Student: The target is a bacterial SMI1/KNR4 family protein, and the binder is a 77-residue minibinder.

Target sequence: MANAFDKYLSSLELNDPASIDEIENAEKTLEVTLPSSYKEFLRTSNGAEGDIGENFYLMLWKVDELAELNEAYGVDEFAEGLLLIGSDGGDIAFGFDKRTAMMNIIAVPFIGMSLEEVKRAGGDFVDFLKNLYEGAEF

Starting binder: MSRKRDEEEEEELRERIEELEEELREKMRELRENRREGRDDFPEELQELKETMEEYRAVIKELAEIEEDLEELEDER

In silico complex, binder last:
């Protein structure tokens, strides 16, 4: 069955699915409940990478890499409250804003990261993919 | 003398920050390339990124302390 996001990911390279255990382990380590649409994606593909639409490149990290990558980039030190899940393959990180119950998607630079530099990228994971696919600017 | 030395140190820290940002971009690129290629040295490159980010954070903190000292000297006029 097609998922809500299959069309948007048509040009990305996909990975093997994450298991339920891998997702639950990540939630425990990160001390967060990941949004349902993102977990649905992970159960079909544990991360992905490639062109999305005609204007963007997207890298989504594997779920078991999230904790170590967020630590390495110093997210809690520079922009406490964010949880990064990927990037544009360059200088812009994408992630969730844990400061609100909505856990909307944001964009922030890796270099010079701060909460003041955060921009909204979507209301949820599917909306975020749609925005990139359609070439919306953040 | 103290003000002049602080201003020189501020300039040096700003130059170091620019160098670290360039190094960070290089390490980020290497990490992405190694991840795509499935090479076994991903943990080492991730550790190098972490170390460079730690130095970057420390230099930013040091610069903030110098800038605070310089502002205090101006406020004492």

What is the site like?

Tutor: It mixes greasy residues, including the target's Tyr73, Phe78, Phe110 and Ile111, with acidic ones such as Glu65, Glu68, Glu71 and Asp91. Two binder helices lie against it. All structures and outcomes here are inferred by computation, not measured. Each variant is compared with the parent, the best design so far, which stays until something beats it.

Student: Can a variant with methionine 28 to leucine, leucine 46 to methionine and lysine 50 to glutamate out-bind the starting design?

Tutor: No, it is predicted to fall far short, with no reliable placement on the target. In the parent, these residues touch the target's Tyr73 and Phe110, Glu68 and Ala72, and Glu71 and Ala72, respectively. A glutamate beside Glu71 could be repelled, but the swaps cannot be judged separately.

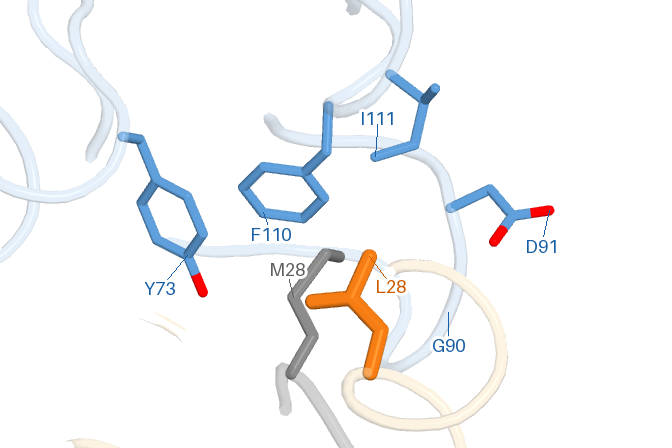
Methionine 28 to leucine near the target's Tyr73 and Phe110, with the old side chain gray, the new orange and target residues blue. In every panel, a dashed line is a polar contact in that particular model; the text goes by what most predictions agree on, which may be fewer bonds.

Student: Does binding survive glutamate 12 to glycine intact?

Tutor: Yes, predicted binding is about the same. Neither residue keeps in contact with the target, and any loosening of the first helix by glycine does not show.

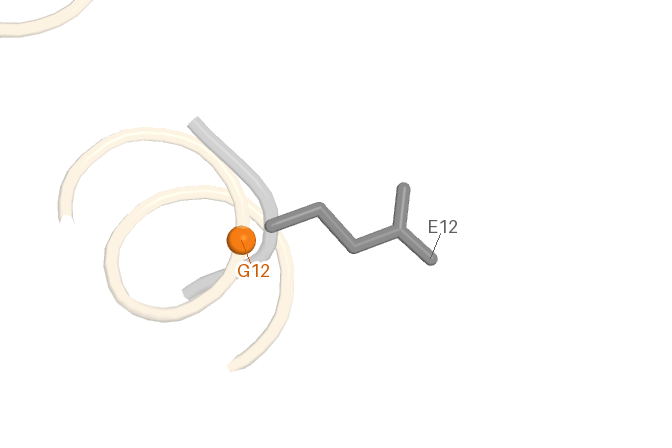
Glutamate 12 to glycine, with no target residue close enough to draw.

Student: Good or bad for binding: methionine 53 to valine?

Tutor: Good, by prediction, and this becomes the parent. Methionine lies against the target's Tyr73 and Phe78, while valine keeps only Tyr73. The contacts alone don't explain the gain, though a compact side chain may let the second helix settle better.

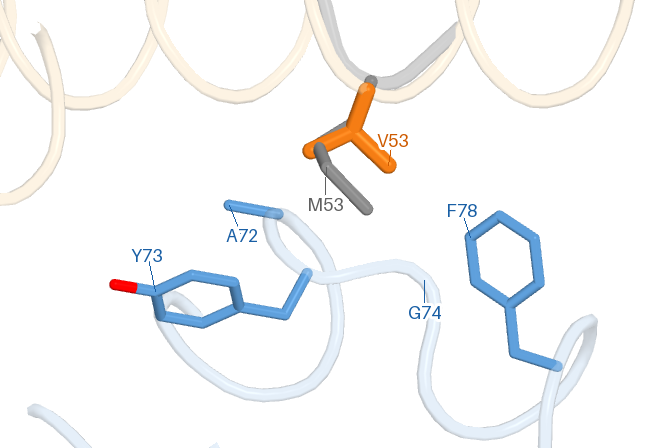
Methionine 53 to valine beside the target's Tyr73 and Phe78.

Student: With glutamate 9 to methionine, methionine 28 to glutamine and lysine 50 to arginine, is the binder stronger or weaker?

Tutor: Much weaker, as modelled. Position 9 stays off the interface, and Arg50 preserves the salt bridge to the target's Glu71. Gln28 still touches the target's Tyr73 and Phe110, even hydrogen-bonding to Tyr73. A polar amide in that greasy spot is the likeliest culprit, though it is not isolated.

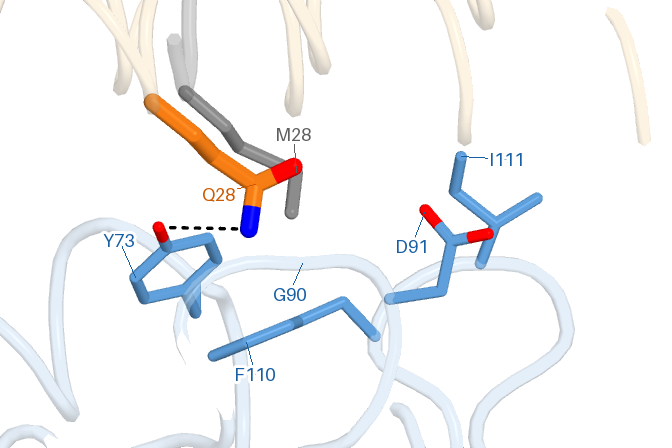
Methionine 28 to glutamine near the target's Tyr73 and Phe110.

Student: Is leucine 49 to asparagine favourable or unfavourable?

Tutor: Strongly unfavourable in the prediction. Leucine rests on the target's Tyr73, and with asparagine no convincing complex emerges. That ring probably needs a nonpolar partner, and asparagine also suits helices poorly.

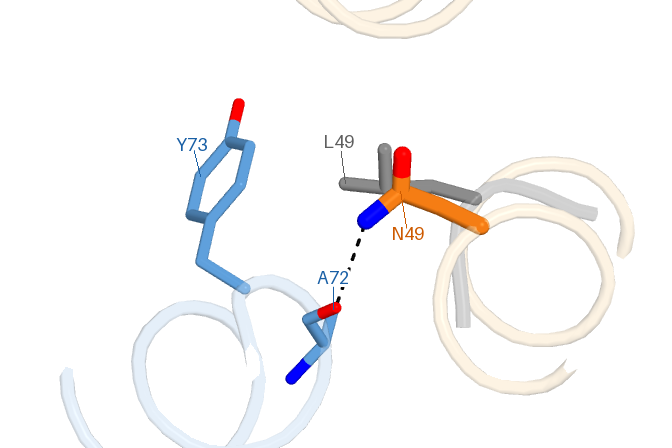
Leucine 49 to asparagine beside the target's Ala72 and Tyr73.

Student: Does lysine 4 to proline reduce binding?

Tutor: No, computed binding holds. Neither residue engages the target, and proline is presumably tolerable so near the start of the helix.

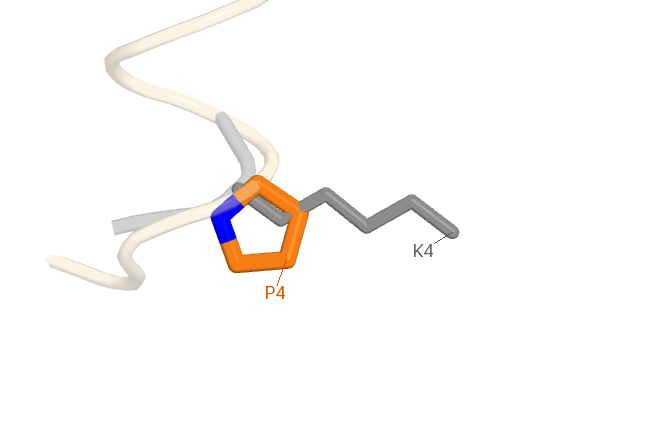
Lysine 4 to proline, with no target residue within drawing range.

Student: Can the valine 53 to tyrosine variant out-bind the parent?

Tutor: No, it is expected to bind far less well. Valine touches the target's Tyr73, while tyrosine also reaches Ala72 and Phe78 and hydrogen-bonds to the backbone of Phe110. Extra contacts need not mean a better fit: the ring may be too bulky here.

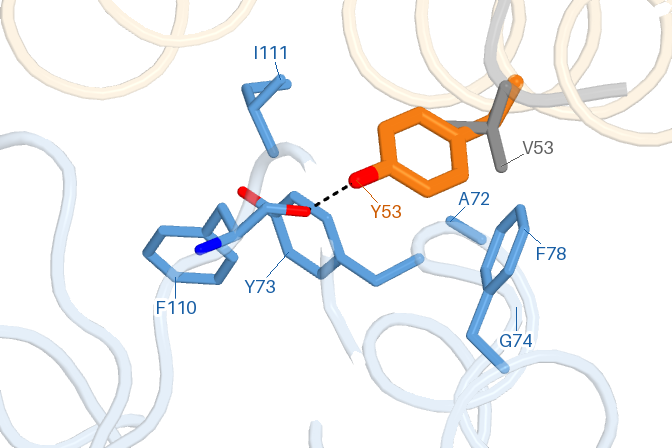
Valine 53 to tyrosine among the target's Tyr73, Phe78 and Phe110.

Student: Does binding survive methionine 28 to glycine?

Tutor: No, predicted binding drops sharply. Methionine covers the target's Tyr73 and Phe110, whereas glycine only grazes Tyr73. Small packing gains elsewhere do not compensate. This swap comes alone, so Met28 itself matters, probably by filling the space beside those rings.

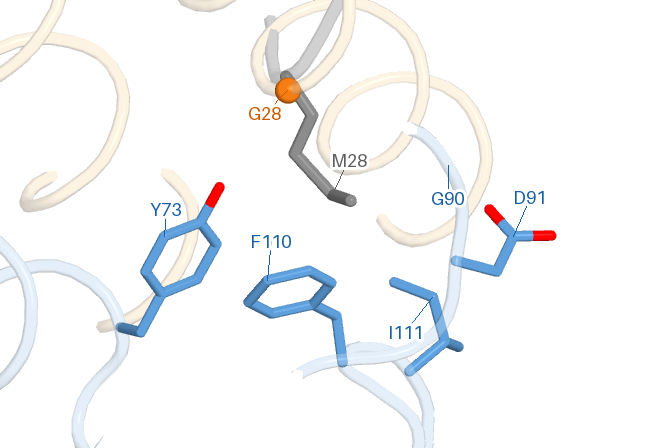
Methionine 28 to glycine near the target's Tyr73 and Phe110.

Student: Good or bad: glutamate 21 to aspartate, arginine 35 to glutamate and leucine 46 to valine?

Tutor: Very bad, by prediction, leaving no dependable binding position. In the parent, Glu21 touches the target's Ile111, Arg35 pairs with its Glu65, and Leu46 lies on its Glu68, Leu69 and Ala72. Reversing the charge opposite Glu65 is a plausible cause, but both shortened side chains could contribute.

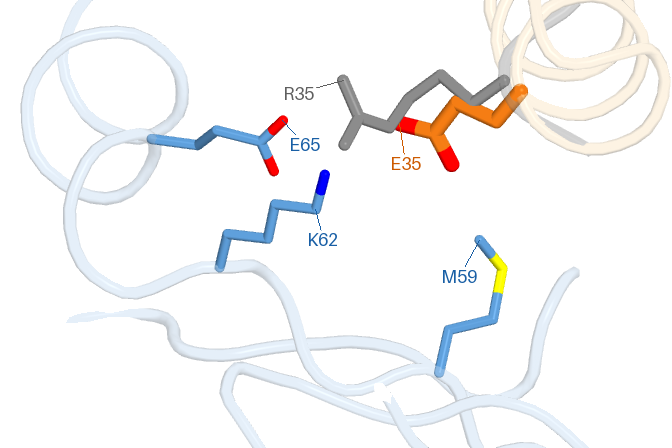
Arginine 35 to glutamate near the target's Met59 and Glu65, with the variant overlaid on the parent's pose.

Student: Is the arginine 32 to alanine variant stronger or weaker?

Tutor: Neither; it is modelled as about on par. Arginine touches the target's Met59 and Gly89 and hydrogen-bonds to the Gly89 backbone. Alanine keeps only Met59, so that bond seems dispensable.

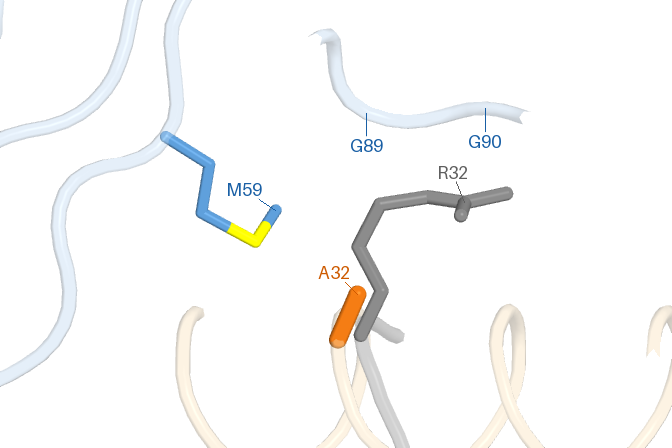
Arginine 32 to alanine near the target's Met59 and Gly89.

Student: Is arginine 25 to asparagine favourable or unfavourable?

Tutor: It is predicted to be highly unfavourable, with no trustworthy docking. Arginine forms a salt bridge with the target's Asp91, which short, neutral asparagine cannot replace. That pairing probably helps anchor the first helix.

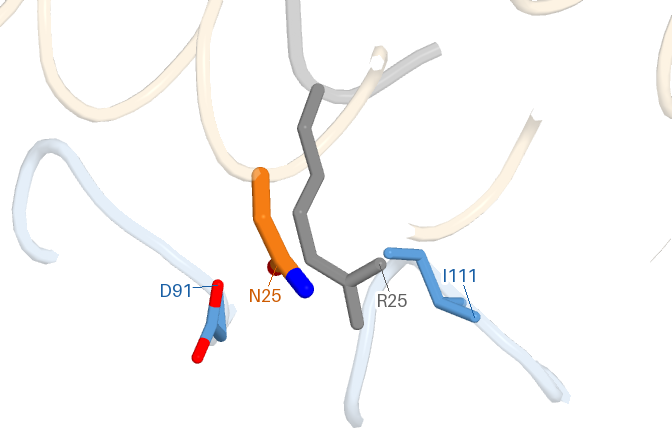
Arginine 25 to asparagine near the target's Asp91 and Ile111.

Student: Do leucine 24 to isoleucine, glutamate 54 to phenylalanine and arginine 57 to histidine reduce binding?

Tutor: No, they increase predicted binding, and all carry into the new parent. Ile24 stays on the target's Ile111. Glu54 has no steady contact, but Phe54 lies across the target's Gly74, Glu77 and Phe78. His57 keeps arginine's contact with Phe78 and loses Glu77. The binder's Tyr56 also shifts from Phe78 to the target's Ile111 and Gly112, and its Arg25 gains Ile111. The added aromatic packing may help, but no swap can be credited alone.

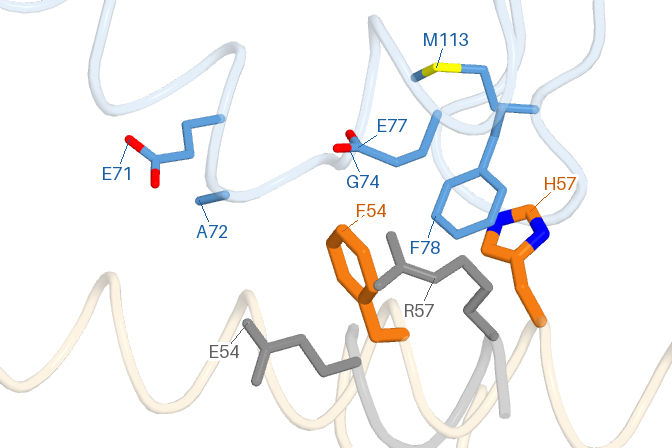
Glutamate 54 to phenylalanine and arginine 57 to histidine near the target's Gly74, Glu77 and Phe78.

Student: Can the phenylalanine 42 to lysine variant out-bind the parent?

Tutor: Yes, it is predicted to, and it takes over as parent. Neither loop residue steadily touches the target. The binder's Arg35 gains contact with the target's Met59, while its Asp41 comes near the like-charged Glu65. The contacts give no clear explanation, though added positive charge may suit this acidic surface.

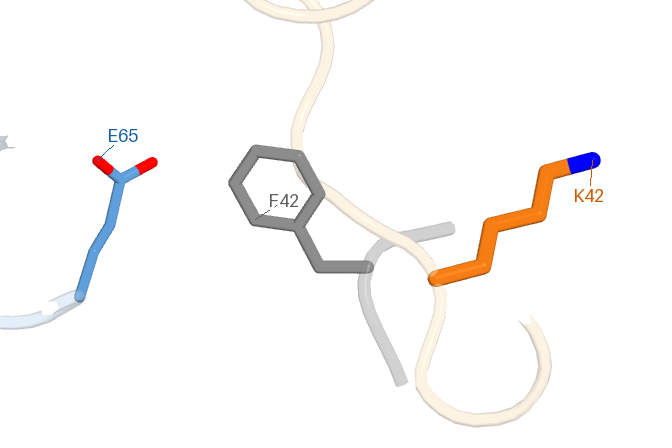
Phenylalanine 42 to lysine, with the target's Glu65.

Student: Does binding survive lysine 50 to arginine?

Tutor: Yes, computed binding is about unchanged. Arginine moves the salt bridge from the target's Glu71 to Glu77, hydrogen-bonds to the Glu71 backbone and still touches Ala72. The binder's Phe54 loses the target's Gly74. It looks like an even trade, so lysine stays.

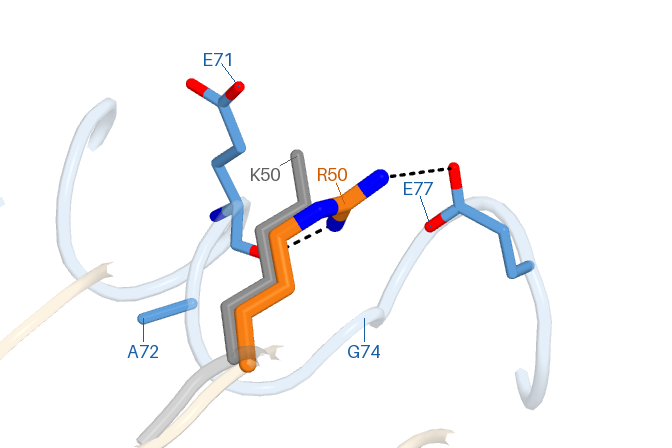
Lysine 50 to arginine near the target's Glu71, Ala72 and Glu77.

Student: Good or bad: arginine 14 to glutamate, lysine 50 to arginine and alanine 64 to glutamine?

Tutor: Neither, according to the prediction. Arg50 makes the same exchange of partners, and positions 14 and 64 have no steady target contact before or after.

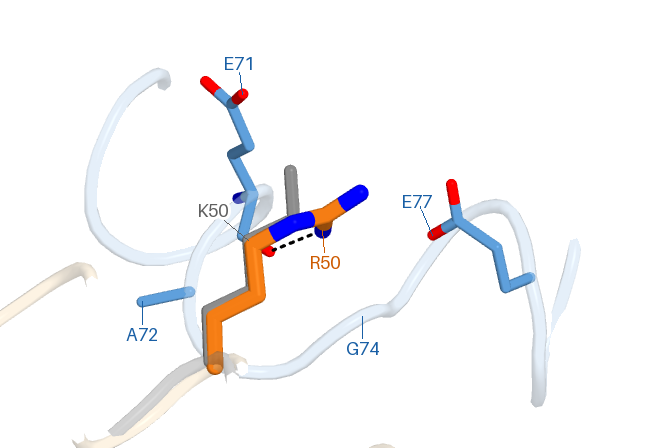
Lysine 50 to arginine beside the target's Glu71 and Glu77.

Student: Is the leucine 46 to lysine variant stronger or weaker?

Tutor: Weaker, as modelled. Lysine keeps leucine's contact with the target's Glu68 and adds a salt bridge to it, so the contacts don't explain the loss. Perhaps an exposed charge pair is worth less than leucine's nonpolar fit.

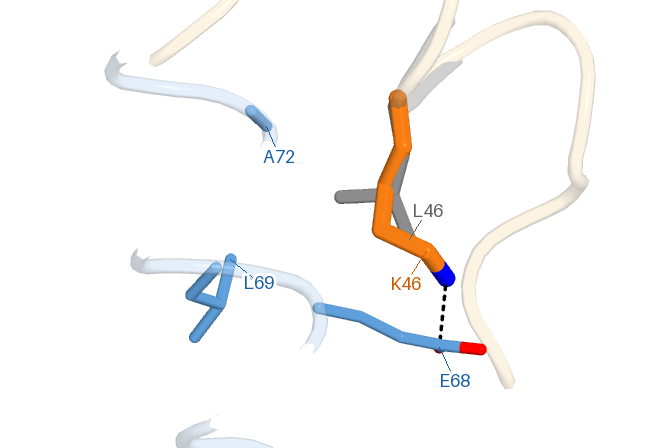
Leucine 46 to lysine near the target's Glu68, Leu69 and Ala72.

Student: Are arginine 35 to isoleucine, aspartate 41 to tyrosine and leucine 46 to tyrosine favourable or unfavourable together?

Tutor: Unfavourable, by prediction. Arg35 lies on the target's Met59 and Trp61 and pairs with Glu65, whereas isoleucine merely brushes Trp61, Lys62 and Glu65. Tyr41 removes a like charge near Glu65, and Tyr46 adds the target's Leu69 to Glu68. Losing the arginine may outweigh both, but the effects are entangled.

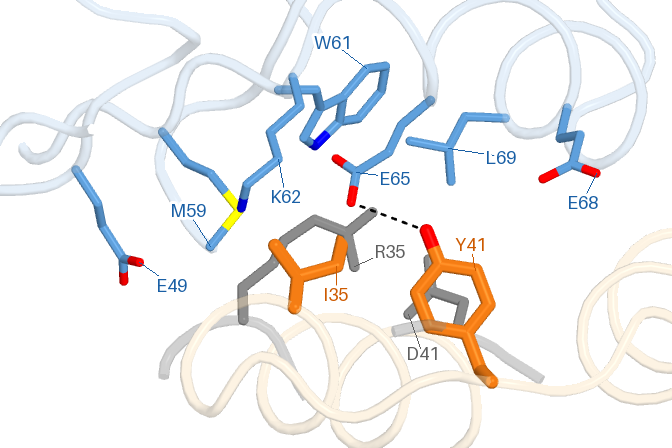
Arginine 35 to isoleucine and aspartate 41 to tyrosine near the target's Met59, Trp61 and Glu65.

Student: Do methionine 28 to threonine, arginine 35 to lysine and valine 53 to tryptophan reduce binding?

Tutor: Yes, predicted binding falls steeply, and the binder finds no credible position. In this parent, Met28 touches the target's Tyr73 and Phe110, Val53 its Tyr73 and Phe78, and Arg35 its Met59, Trp61 and Glu65. Lysine keeps the charge, but shrinking 28 and enlarging 53 both echo earlier losses. The blame cannot be divided.

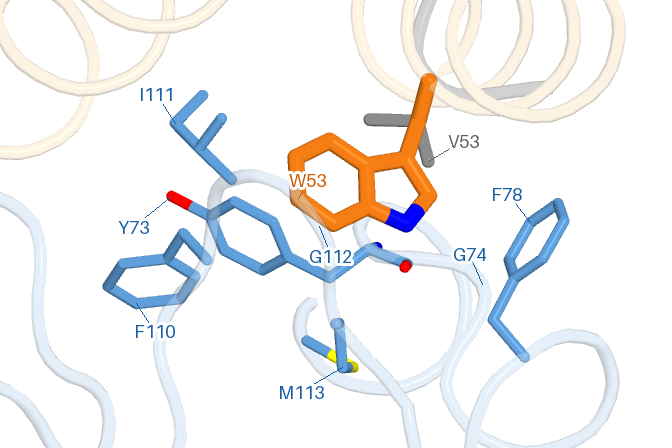
Valine 53 to tryptophan among the target's Tyr73, Phe78 and Phe110.

Student: Which design comes out best?

Tutor: The one carrying Ile24, Lys42, Val53, Phe54 and His57. It is predicted to bind far better than the start, with a confidently modelled interface.

Final binder: MSRKRDEEEEEELRERIEELEEEIREKMRELRENRREGRDDKPEELQELKETVFEYHAVIKELAEIEEDLEELEDER

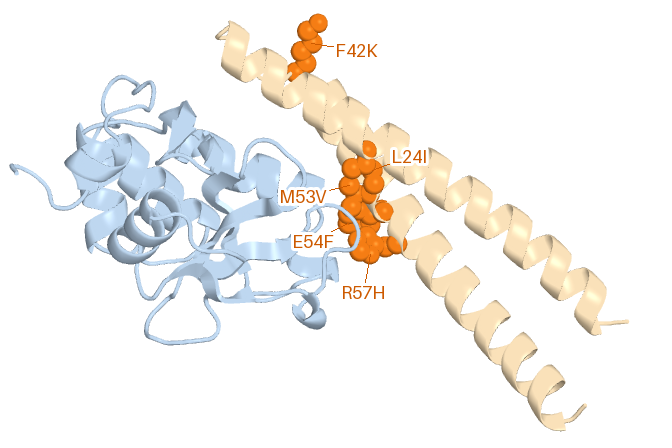
The final complex, with the target pale blue, the binder pale orange and side chains differing from the start as orange spheres.

Student: What does this target want from a binder?

Tutor: The predictions favour nonpolar cover for its aromatic patch: the binder's Met28 on Tyr73 and Phe110, Leu49 on Tyr73, and compact Val53 on Tyr73 and Phe78. The binder's Ile24, Phe54 and His57 extend that cover over the target's Ile111 and Phe78, though they are supported only as a set.

Around the patch, they favour positive binder residues facing target acids: Arg25 at Asp91, lysine or arginine at 50 near Glu71, and, less certainly, Arg35 at Glu65. Lysine also beats phenylalanine in the binder's loop at 42, while positions 4, 12, 14, 32 and 64 tolerate the swaps tried.

They argue against shrinking Met28, putting a polar residue at 49 or a large ring at 53, giving up Arg25, or trading Leu46 for lysine just to gain a salt bridge.